An aspartate on a strand of the target, acylphosphatase from Bacillota, sits cupped by the heavy-chain loops of an antibody Fv. The site extends across neighboring strands to a helix. All structures and outcomes here are computed, and none rests on a binding measurement.

Target: MKTYKLLARGRVQGVGFRYTCTSLAKKVNVFGSVKNLANGDVEIILQGEGNNREEFITQIKNNQVNSAAQVESLEVIDTYDAQEMNDFQIRY

Starting Fv: VH: QVQLVQSGAELKKPGSSVKVSCKASGYTFTSSVMNWVKQAPGQGLEWIGRISPYNGNTHYNQDFKDKATLTVDKSTNTAYMELSSLRSEDTAVYYCAREGVLYLADWGQGTLVTVSS VL: DIQMTQSPSTLSASVGDRVTITCKASENIYNDLSWYQQKPGKAPKLLIYGASTLQTGVPSRFSGSGSGTDFTLTISSLQPDDFATYYCGQSYNLSTTFGQGTKVEVK

Co-folded model of the target and the binder:
Amino acid sequence: MKTYKLLARGRVQGVGFRYTCTSLAKKVNVFGSVKNLANGDVEIILQGEGNNREEFITQIKNNQVNSAAQVESLEVIDTYDAQEMNDFQIRY
Amino acid sequence: QVQLVQSGAELKKPGSSVKVSCKASGYTFTSSVMNWVKQAPGQGLEWIGRISPYNGNTHYNQDFKDKATLTVDKSTNTAYMELSSLRSEDTAVYYCAREGVLYLADWGQGTLVTVSS
Amino acid sequence: DIQMTQSPSTLSASVGDRVTITCKASENIYNDLSWYQQKPGKAPKLLIYGASTLQTGVPSRFSGSGSGTDFTLTISSLQPDDFATYYCGQSYNLSTTFGQGTKVEVK
Repeated sequence: MKTYKLLARGRVQGVGFRYTCTSLAKKVNVFGSVKNLANGDVEIILQGEGNNREEFITQIKNNQVNSAAQVESLEVIDTYDAQEMNDFQIRY
Repeated sequence: QVQLVQSGAELKKPGSSVKVSCKASGYTFTSSVMNWVKQAPGQGLEWIGRISPYNGNTHYNQDFKDKATLTVDKSTNTAYMELSSLRSEDTAVYYCAREGVLYLADWGQGTLVTVSS
Repeated sequence: DIQMTQSPSTLSASVGDRVTITCKASENIYNDLSWYQQKPGKAPKLLIYGASTLQTGVPSRFSGSGSGTDFTLTISSLQPDDFATYYCGQSYNLSTTFGQGTKVEVK
């Protein structure tokens, strides 16, 4: 299944951003995971149909949940084939 | 501004190879996947493959996996495509294109490769 | 691979005409379809992504519609700057594929 690796940069750690991603993923029906990186960035693994992926990416990229987070960029850093996922989890 | 600047036109003999460059500026080079596209004279667009500058992962169109080799140099923000064993049907304009989210948003100006005896 | 079929291959039109170009995918690609414009000697230019979203700076006379397998690019009132070749492209799977192109030329 085509899988997107996204990199979120900005004020994205320590502000509930990973939990925001899990809630949004459930709402728009996408799957994957979210993980804090040591450099302060957040890695998102994303699978889903095009409409649902677009909605997830748009809301995250545009800070539409009015949270303490401030996403300055959200970029696709890789795409690859992976096993189909059926949930969206925080990874450590 | 995002810019992709490609190397100049090449005139090559059959059996030789060519390496086309695509120098990126105006964004973080490792934050976007780079694609390569062929357009033969008077023809449409044909996808060659893609490379992630972040980790070096490649994916090729099956028709090009024995023809093209994609690499990156992170120190110069440059993507490369090498074409081997050139034949007359390899005559084309070759584009690099940066993959935005869901689409190819930014394109290089194209590099004409002409293969003639 | 997902095959993209454009129709028509060539279209003759006059300034002011409504132009409709179709693109059909061989399997469901949801809304993972983009439209590109290319003029001779120039790189393709993104017009529409996500089937219907206009790229910044693209005139509002361009519109896209469709989902699943059937997609349409419409130019509501053709302008002199719009004589070009148009391509659809899918990004649903890793193997990006394009339609064969539609040349819009002066009648």

Numbering runs sequentially along each chain, making that aspartate target Asp78. Each candidate is built on and compared with the working design, the best so far.

## Candidate 1

Heavy-chain Ser52 rests against target Asp78 and hydrogen-bonds to the target Ile77 backbone. What does S52R do?

Prediction: Computed binding goes down sharply, and no reliable pose emerges. Arginine is probably too long for this snug spot, despite the nearby negative charge.

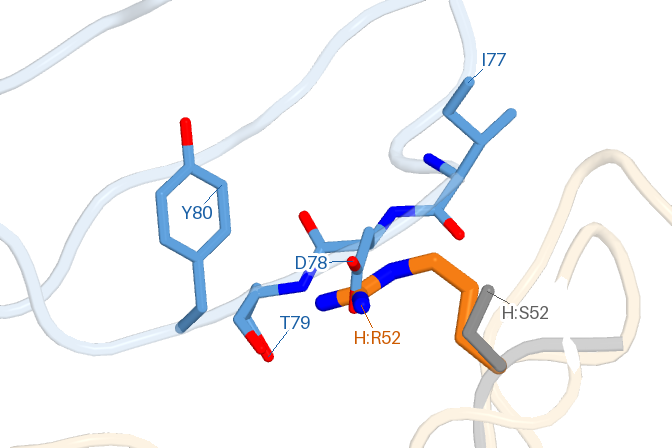
Heavy-chain S52R laid onto the earlier pose, with the old side chain gray, the new one orange, and target residues including Ile77 and Asp78 blue. Throughout, dashed lines are the polar contacts of just the one model drawn; some don't hold up in repeat predictions, and the text doesn't count them.

## Candidate 2

Heavy-chain Val33, in CDR-H1, also leans on target Asp78. How does V33W fare?

Prediction: It is expected to hurt badly. The complex cannot be placed with confidence, perhaps because the indole ring lacks room.

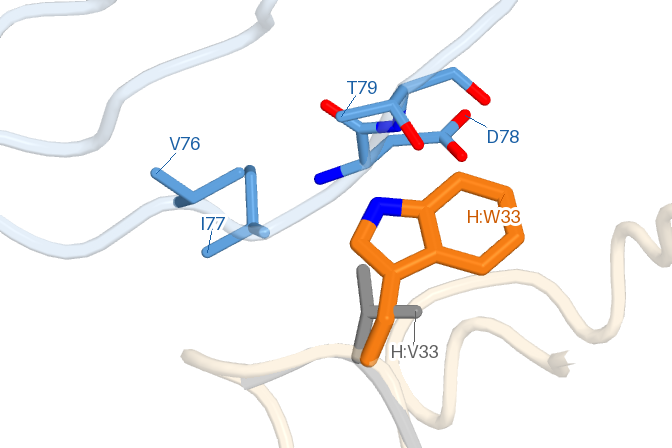
Heavy-chain V33W overlaid on the earlier pose, near target Asp78 and Thr79.

## Candidate 3

Heavy-chain Gly100, in CDR-H3, has no lasting target contact. Does G100N matter?

Prediction: The score is essentially unchanged. Asn100 also makes no steady contact, and although heavy-chain His59 now reaches target Thr79 and Tyr80, the mutation is not kept.

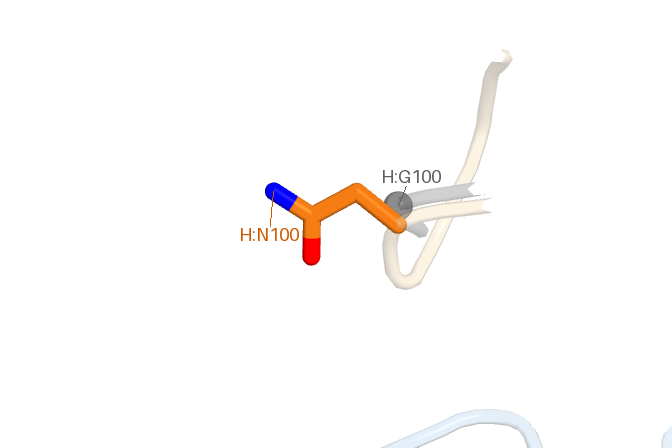
Heavy-chain G100N, with no target residue close enough to draw.

## Candidate 4

Light-chain Tyr92, in CDR-L3, grazes target Lys2. What follows from Y92F?

Prediction: The effect is neutral, so the starting design stays. Phenylalanine grazes the same lysine, suggesting that the hydroxyl contributes little.

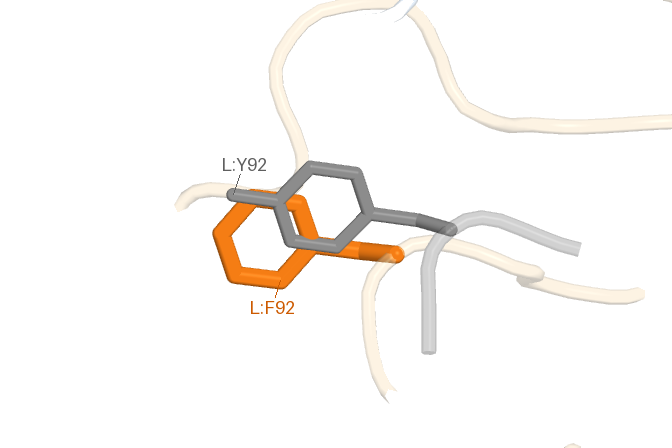
Light-chain Y92F, with no target residue in drawing range.

## Candidate 5

Heavy-chain Val101 touches target Ile57, while heavy-chain Gly100 and Ala105 lack steady contacts. The light-chain Ser91 backbone hydrogen-bonds to target Lys2. What of heavy-chain G100N+V101I+A105E with light-chain S91D?

Prediction: This candidate is superior by the score and becomes the working design. Ile101 touches target Ile57, Glu75 and Val76, Asp91 keeps the backbone bond, and light-chain Asn31 gains contact with target Gly50. Asn100 and Glu105 form no steady contacts. Fuller nonpolar packing and attraction to the lysine are plausible causes, but this comparison cannot separate them.

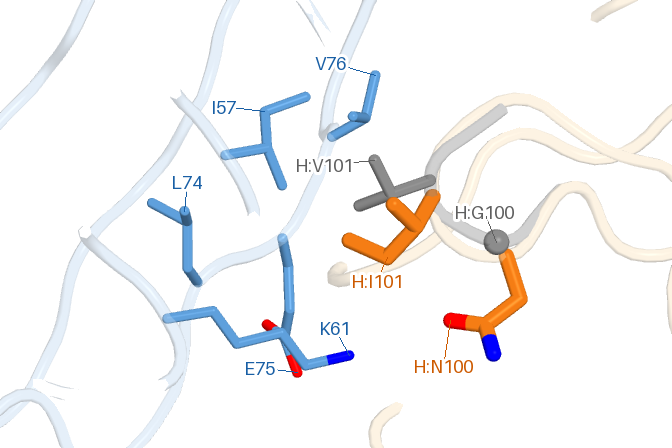
Heavy-chain V101I+G100N, with target Ile57, Glu75 and Val76.

## Candidate 6

Heavy-chain Ile101 lies against target Ile57, Glu75 and Val76; heavy-chain Asn100 and Glu105 and light-chain Ser95 have no steady partners. How does heavy-chain N100F+I101V+E105A with light-chain S95T compare?

Prediction: The predicted effect is negative. Val101 only brushes target Lys61 and Val76, and light-chain Asn31 loses its contacts with target Gly50 and the Asn51 backbone. Shortening residue 101 is the likeliest cause, as the other mutated residues still lack steady contacts.

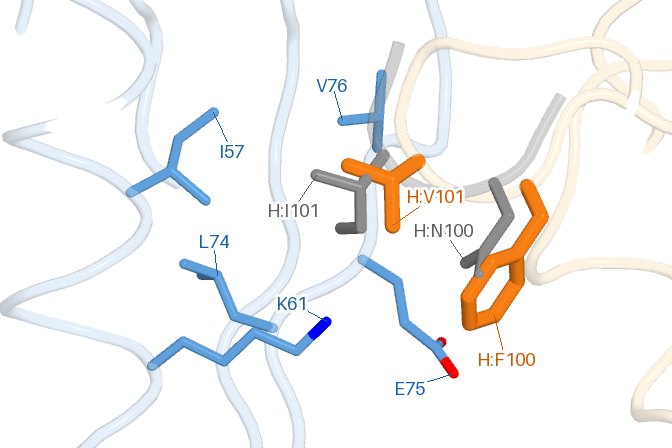
Heavy-chain I101V+N100F, with target Ile57, Lys61 and Val76.

## Candidate 7

Heavy-chain Asn57, in CDR-H2, hydrogen-bonds to target Asp78. What happens with N57H?

Prediction: Computed binding holds about level, and asparagine stays. Histidine makes the same bond, so either donor seems to serve.

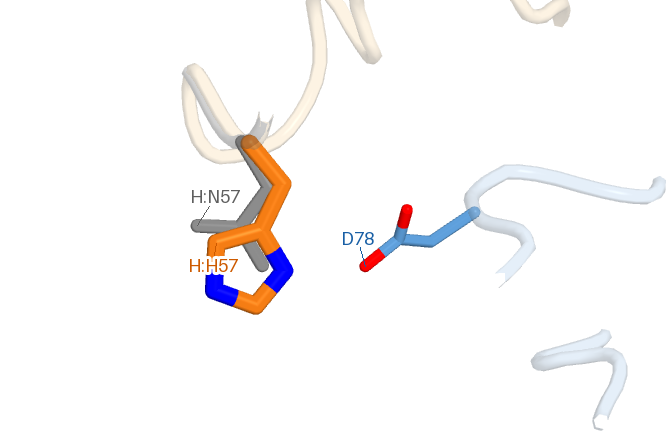
Heavy-chain N57H beside target Asp78.

## Candidate 8

Heavy-chain Thr30 skims target Ile77, heavy-chain Ser52 bonds to that residue's backbone, and heavy-chain Tyr103 has no steady contact. Light-chain Tyr92 skims target Lys2. What does heavy-chain T30D+S52A+Y103R with light-chain Y92F do?

Prediction: It roughly ties with the working design and is not adopted. Ala52 loses the hydrogen bond but still rests on target Asp78, while the others touch faintly at most. Small size may matter more at position 52 than the hydroxyl.

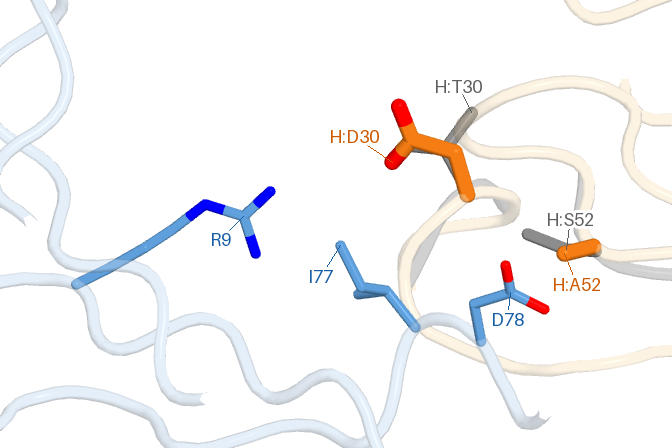
Heavy-chain S52A+T30D, with target Arg9, Ile77 and Asp78.

## Candidate 9

Heavy-chain Val33 meets target Asp78, heavy-chain Glu99 grazes target Thr79, and heavy-chain Leu102 sits on target Tyr4, Arg53 and Ile57. Light-chain Thr96 has no steady partner. How about heavy-chain V33F+E99N+L102F with light-chain T96D?

Prediction: It is far inferior by the score, with no dependable pose. An aromatic ring at position 33 may crowd the strand, as suspected for tryptophan, though any of these mutations could contribute.

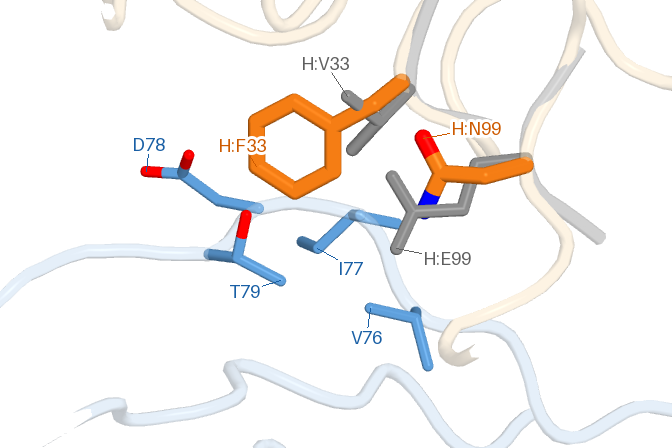
Heavy-chain V33F+E99N overlaid on the earlier pose, near target Asp78 and Thr79.

## Candidate 10

Heavy-chain Arg50 lies near the like-charged target Lys2, and light-chain Gly50 brushes target Glu54. Heavy-chain Ser52 meets target Ile77 and Asp78, and heavy-chain Leu102 meets target Tyr4, Arg53 and Ile57. What results from heavy-chain R50Y+S52K+L102F with light-chain G50A?

Prediction: The predicted effect is strongly negative, and the binding arrangement is uncertain. Lys52 may overfill its space, echoing the arginine result, but its role is not isolated.

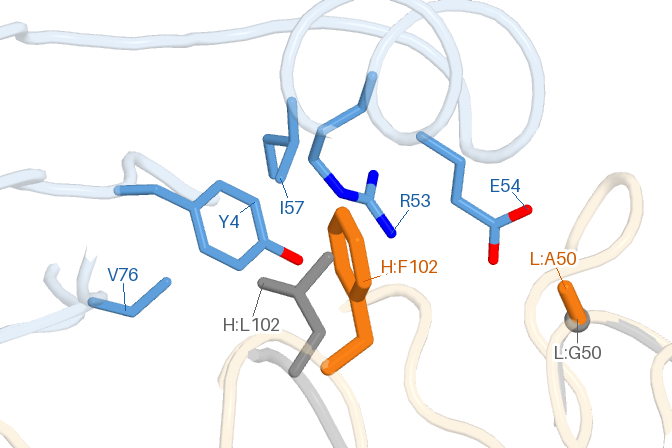
Heavy-chain L102F and light-chain G50A overlaid on the earlier pose, near target Tyr4, Arg53 and Glu54.

## Candidate 11

Heavy-chain Leu102 spans target Tyr4 on a strand and target Arg53 and Ile57 on the helix. What does L102F do alone?

Prediction: It is expected to help, and it joins the working design. Phe102 keeps those partners and adds target Glu54, while heavy-chain Arg50 settles against target Thr79 and heavy-chain Glu99 hydrogen-bonds to it. The broad ring probably covers this surface more fully, so candidates 9 and 10 likely suffer from their other mutations.

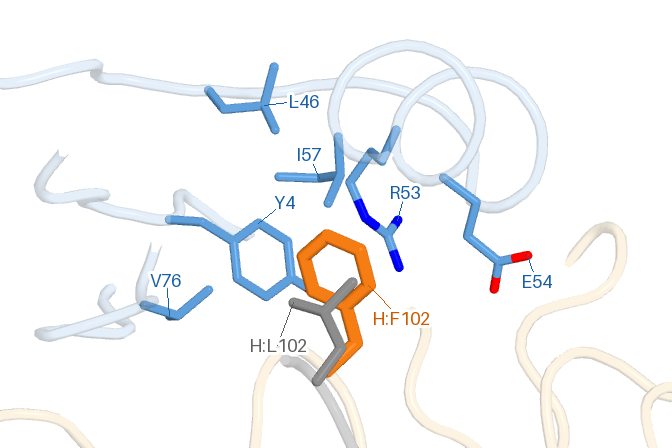
Heavy-chain L102F among target Tyr4, Arg53, Glu54 and Ile57.

## Candidate 12

Heavy-chain Asn57 and Tyr103 hydrogen-bond to target Asp78 and Glu54, respectively. Target Lys2 bonds to the light-chain Asp91 backbone and brushes light-chain Asn93. How does heavy-chain N57Y+Y103K with light-chain D91L+N93W fare?

Prediction: Computed binding drops steeply. Without a trustworthy pose, contacts cannot explain why, though lost polar interactions and added bulk are both possible.

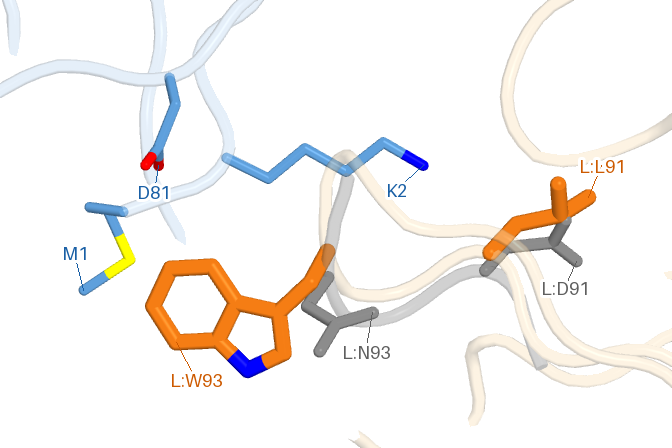
Light-chain N93W+D91L overlaid on the earlier pose, near target Met1, Lys2 and Asp81.

## Candidate 13

Light-chain Asp91 bonds to target Lys2 through its backbone. What does the reversion D91S do?

Prediction: It is expected to hurt, so aspartate stays. The backbone bond survives, while heavy-chain Arg50 replaces heavy-chain Glu99 in hydrogen-bonding to target Thr79. The loss may reflect the removal of a negative charge near the lysine.

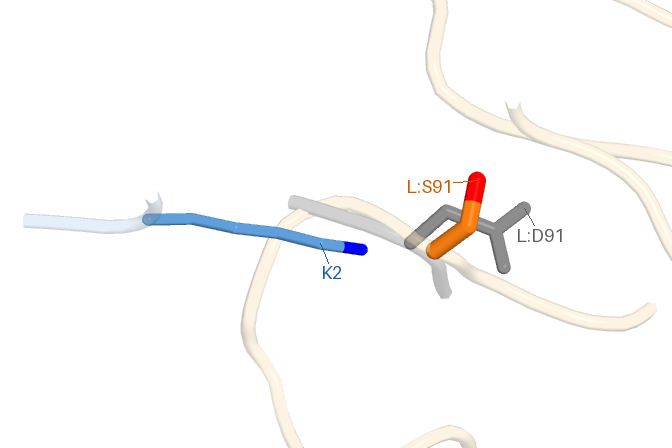
Light-chain D91S beside target Lys2.

## Candidate 14

Light-chain Tyr49, in the framework, just reaches target Glu54. What is the effect of Y49E?

Prediction: The score hardly moves, and tyrosine stays. Glu49 has no steady contact, which may spare it charge repulsion. New contacts from light-chain Asn31 and Asp32 to target Asn51 and Gly50 bring no evident gain.

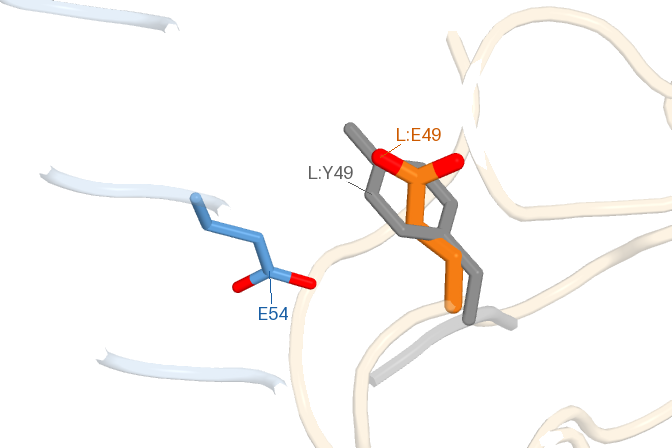
Light-chain Y49E with target Glu54.

## Candidate 15

Heavy-chain Ile101 now rests on target Val76. What happens with I101V alone?

Prediction: Computed binding goes down by a wide margin. Val101 touches target Ile57 instead, and heavy-chain Glu99 loses its bond to target Thr79; added light-chain contacts do not compensate. Isoleucine's extra carbon probably lets the loop reach the strand.

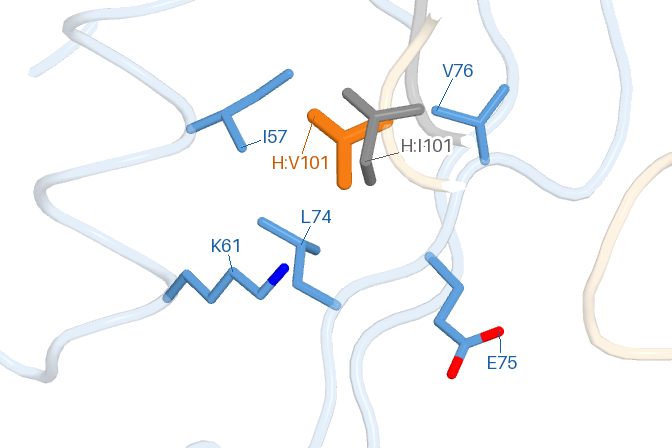
Heavy-chain I101V with target Ile57 and Val76.

## Candidate 16

Heavy-chain Ser31 touches target Glu75. Heavy-chain Glu99 and Tyr103 and light-chain Asn31 hydrogen-bond to target Thr79, Glu54 and Asn51, respectively. What of heavy-chain S31T+E99H+Y103H with light-chain N31R?

Prediction: This candidate is markedly inferior by the score. Thr31 keeps its contact, but neither histidine holds the target, and Arg31 only grazes target Asn51. The lost hydrogen bonds together are the likely cause, although heavy-chain Arg50 gains one to target Thr79.

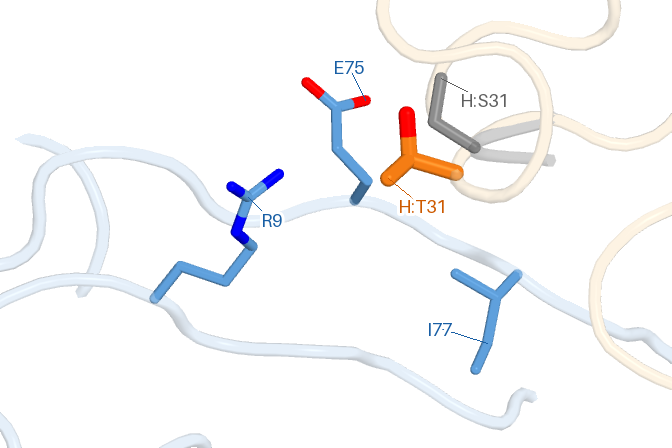
Heavy-chain S31T with target Arg9, Glu75 and Ile77.

## Candidate 17

Heavy-chain Val33 contacts target Asp78, and heavy-chain Phe102 covers target Tyr4, Arg53, Glu54 and Ile57. Heavy-chain Thr30 and light-chain Asn93 skim target Ile77 and Lys2, respectively. How does heavy-chain T30V+V33W+F102V with light-chain N93I compare?

Prediction: It is predicted to destabilize the complex severely, leaving no credible pose. V33W is already damaging alone, and shrinking residue 102 probably sacrifices packing too.

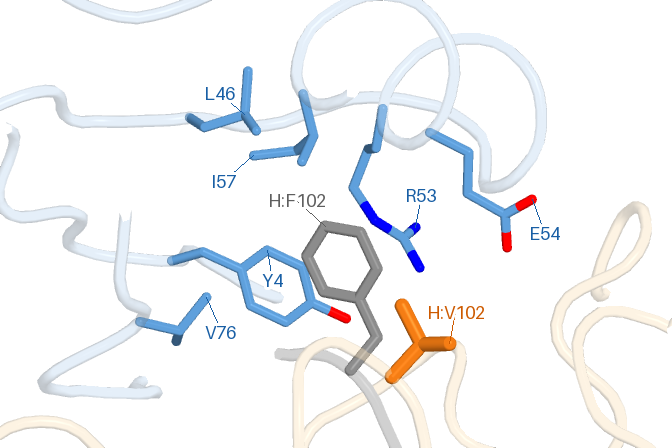
Heavy-chain F102V overlaid on the earlier pose, near target Tyr4, Arg53 and Ile57.

## What the target wants

The best design is candidate 11, carrying heavy-chain G100N+V101I+L102F+A105E and light-chain S91D. It is far superior to the start by the score, with a confidently predicted interface.

Final Fv: VH: QVQLVQSGAELKKPGSSVKVSCKASGYTFTSSVMNWVKQAPGQGLEWIGRISPYNGNTHYNQDFKDKATLTVDKSTNTAYMELSSLRSEDTAVYYCARENIFYLEDWGQGTLVTVSS VL: DIQMTQSPSTLSASVGDRVTITCKASENIYNDLSWYQQKPGKAPKLLIYGASTLQTGVPSRFSGSGSGTDFTLTISSLQPDDFATYYCGQDYNLSTTFGQGTKVEVK

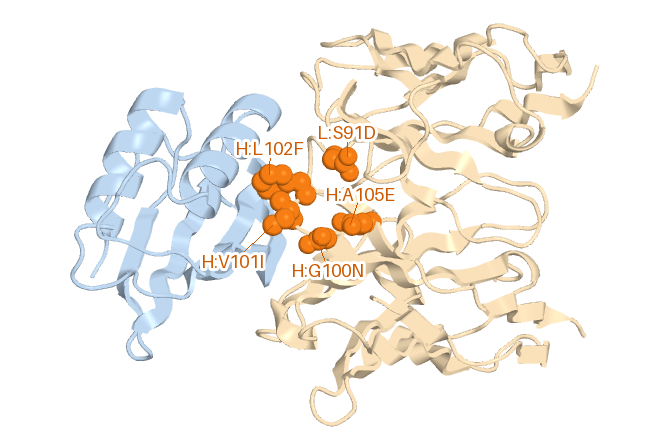
The final complex, with the target pale blue, the binder pale orange, and side chains that differ from the start as orange spheres.

The predictions favor substantial nonpolar side chains in CDR-H3: isoleucine at heavy-chain 101 against target Val76, and phenylalanine at heavy-chain 102 between target Tyr4 and the helix. They also favor aspartate over serine at light-chain 91, near target Lys2. Heavy-chain Asn100 and Glu105 travel along without a demonstrated benefit of their own.

Around target Asp78, the predictions favor compact residues at heavy-chain 33 and 52, and accept asparagine or histidine as the donor at heavy-chain 57. The hydrogen bonds from heavy-chain Glu99 and Tyr103 and light-chain Asn31 appear worth keeping, though these residues change only in groups. The salt bridge from light-chain Asp32 to target Arg53 persists but is untested. The changes to avoid, by these predictions, are aromatic rings at heavy-chain 33, long basic side chains at heavy-chain 52, and trimming heavy-chain 101 to valine.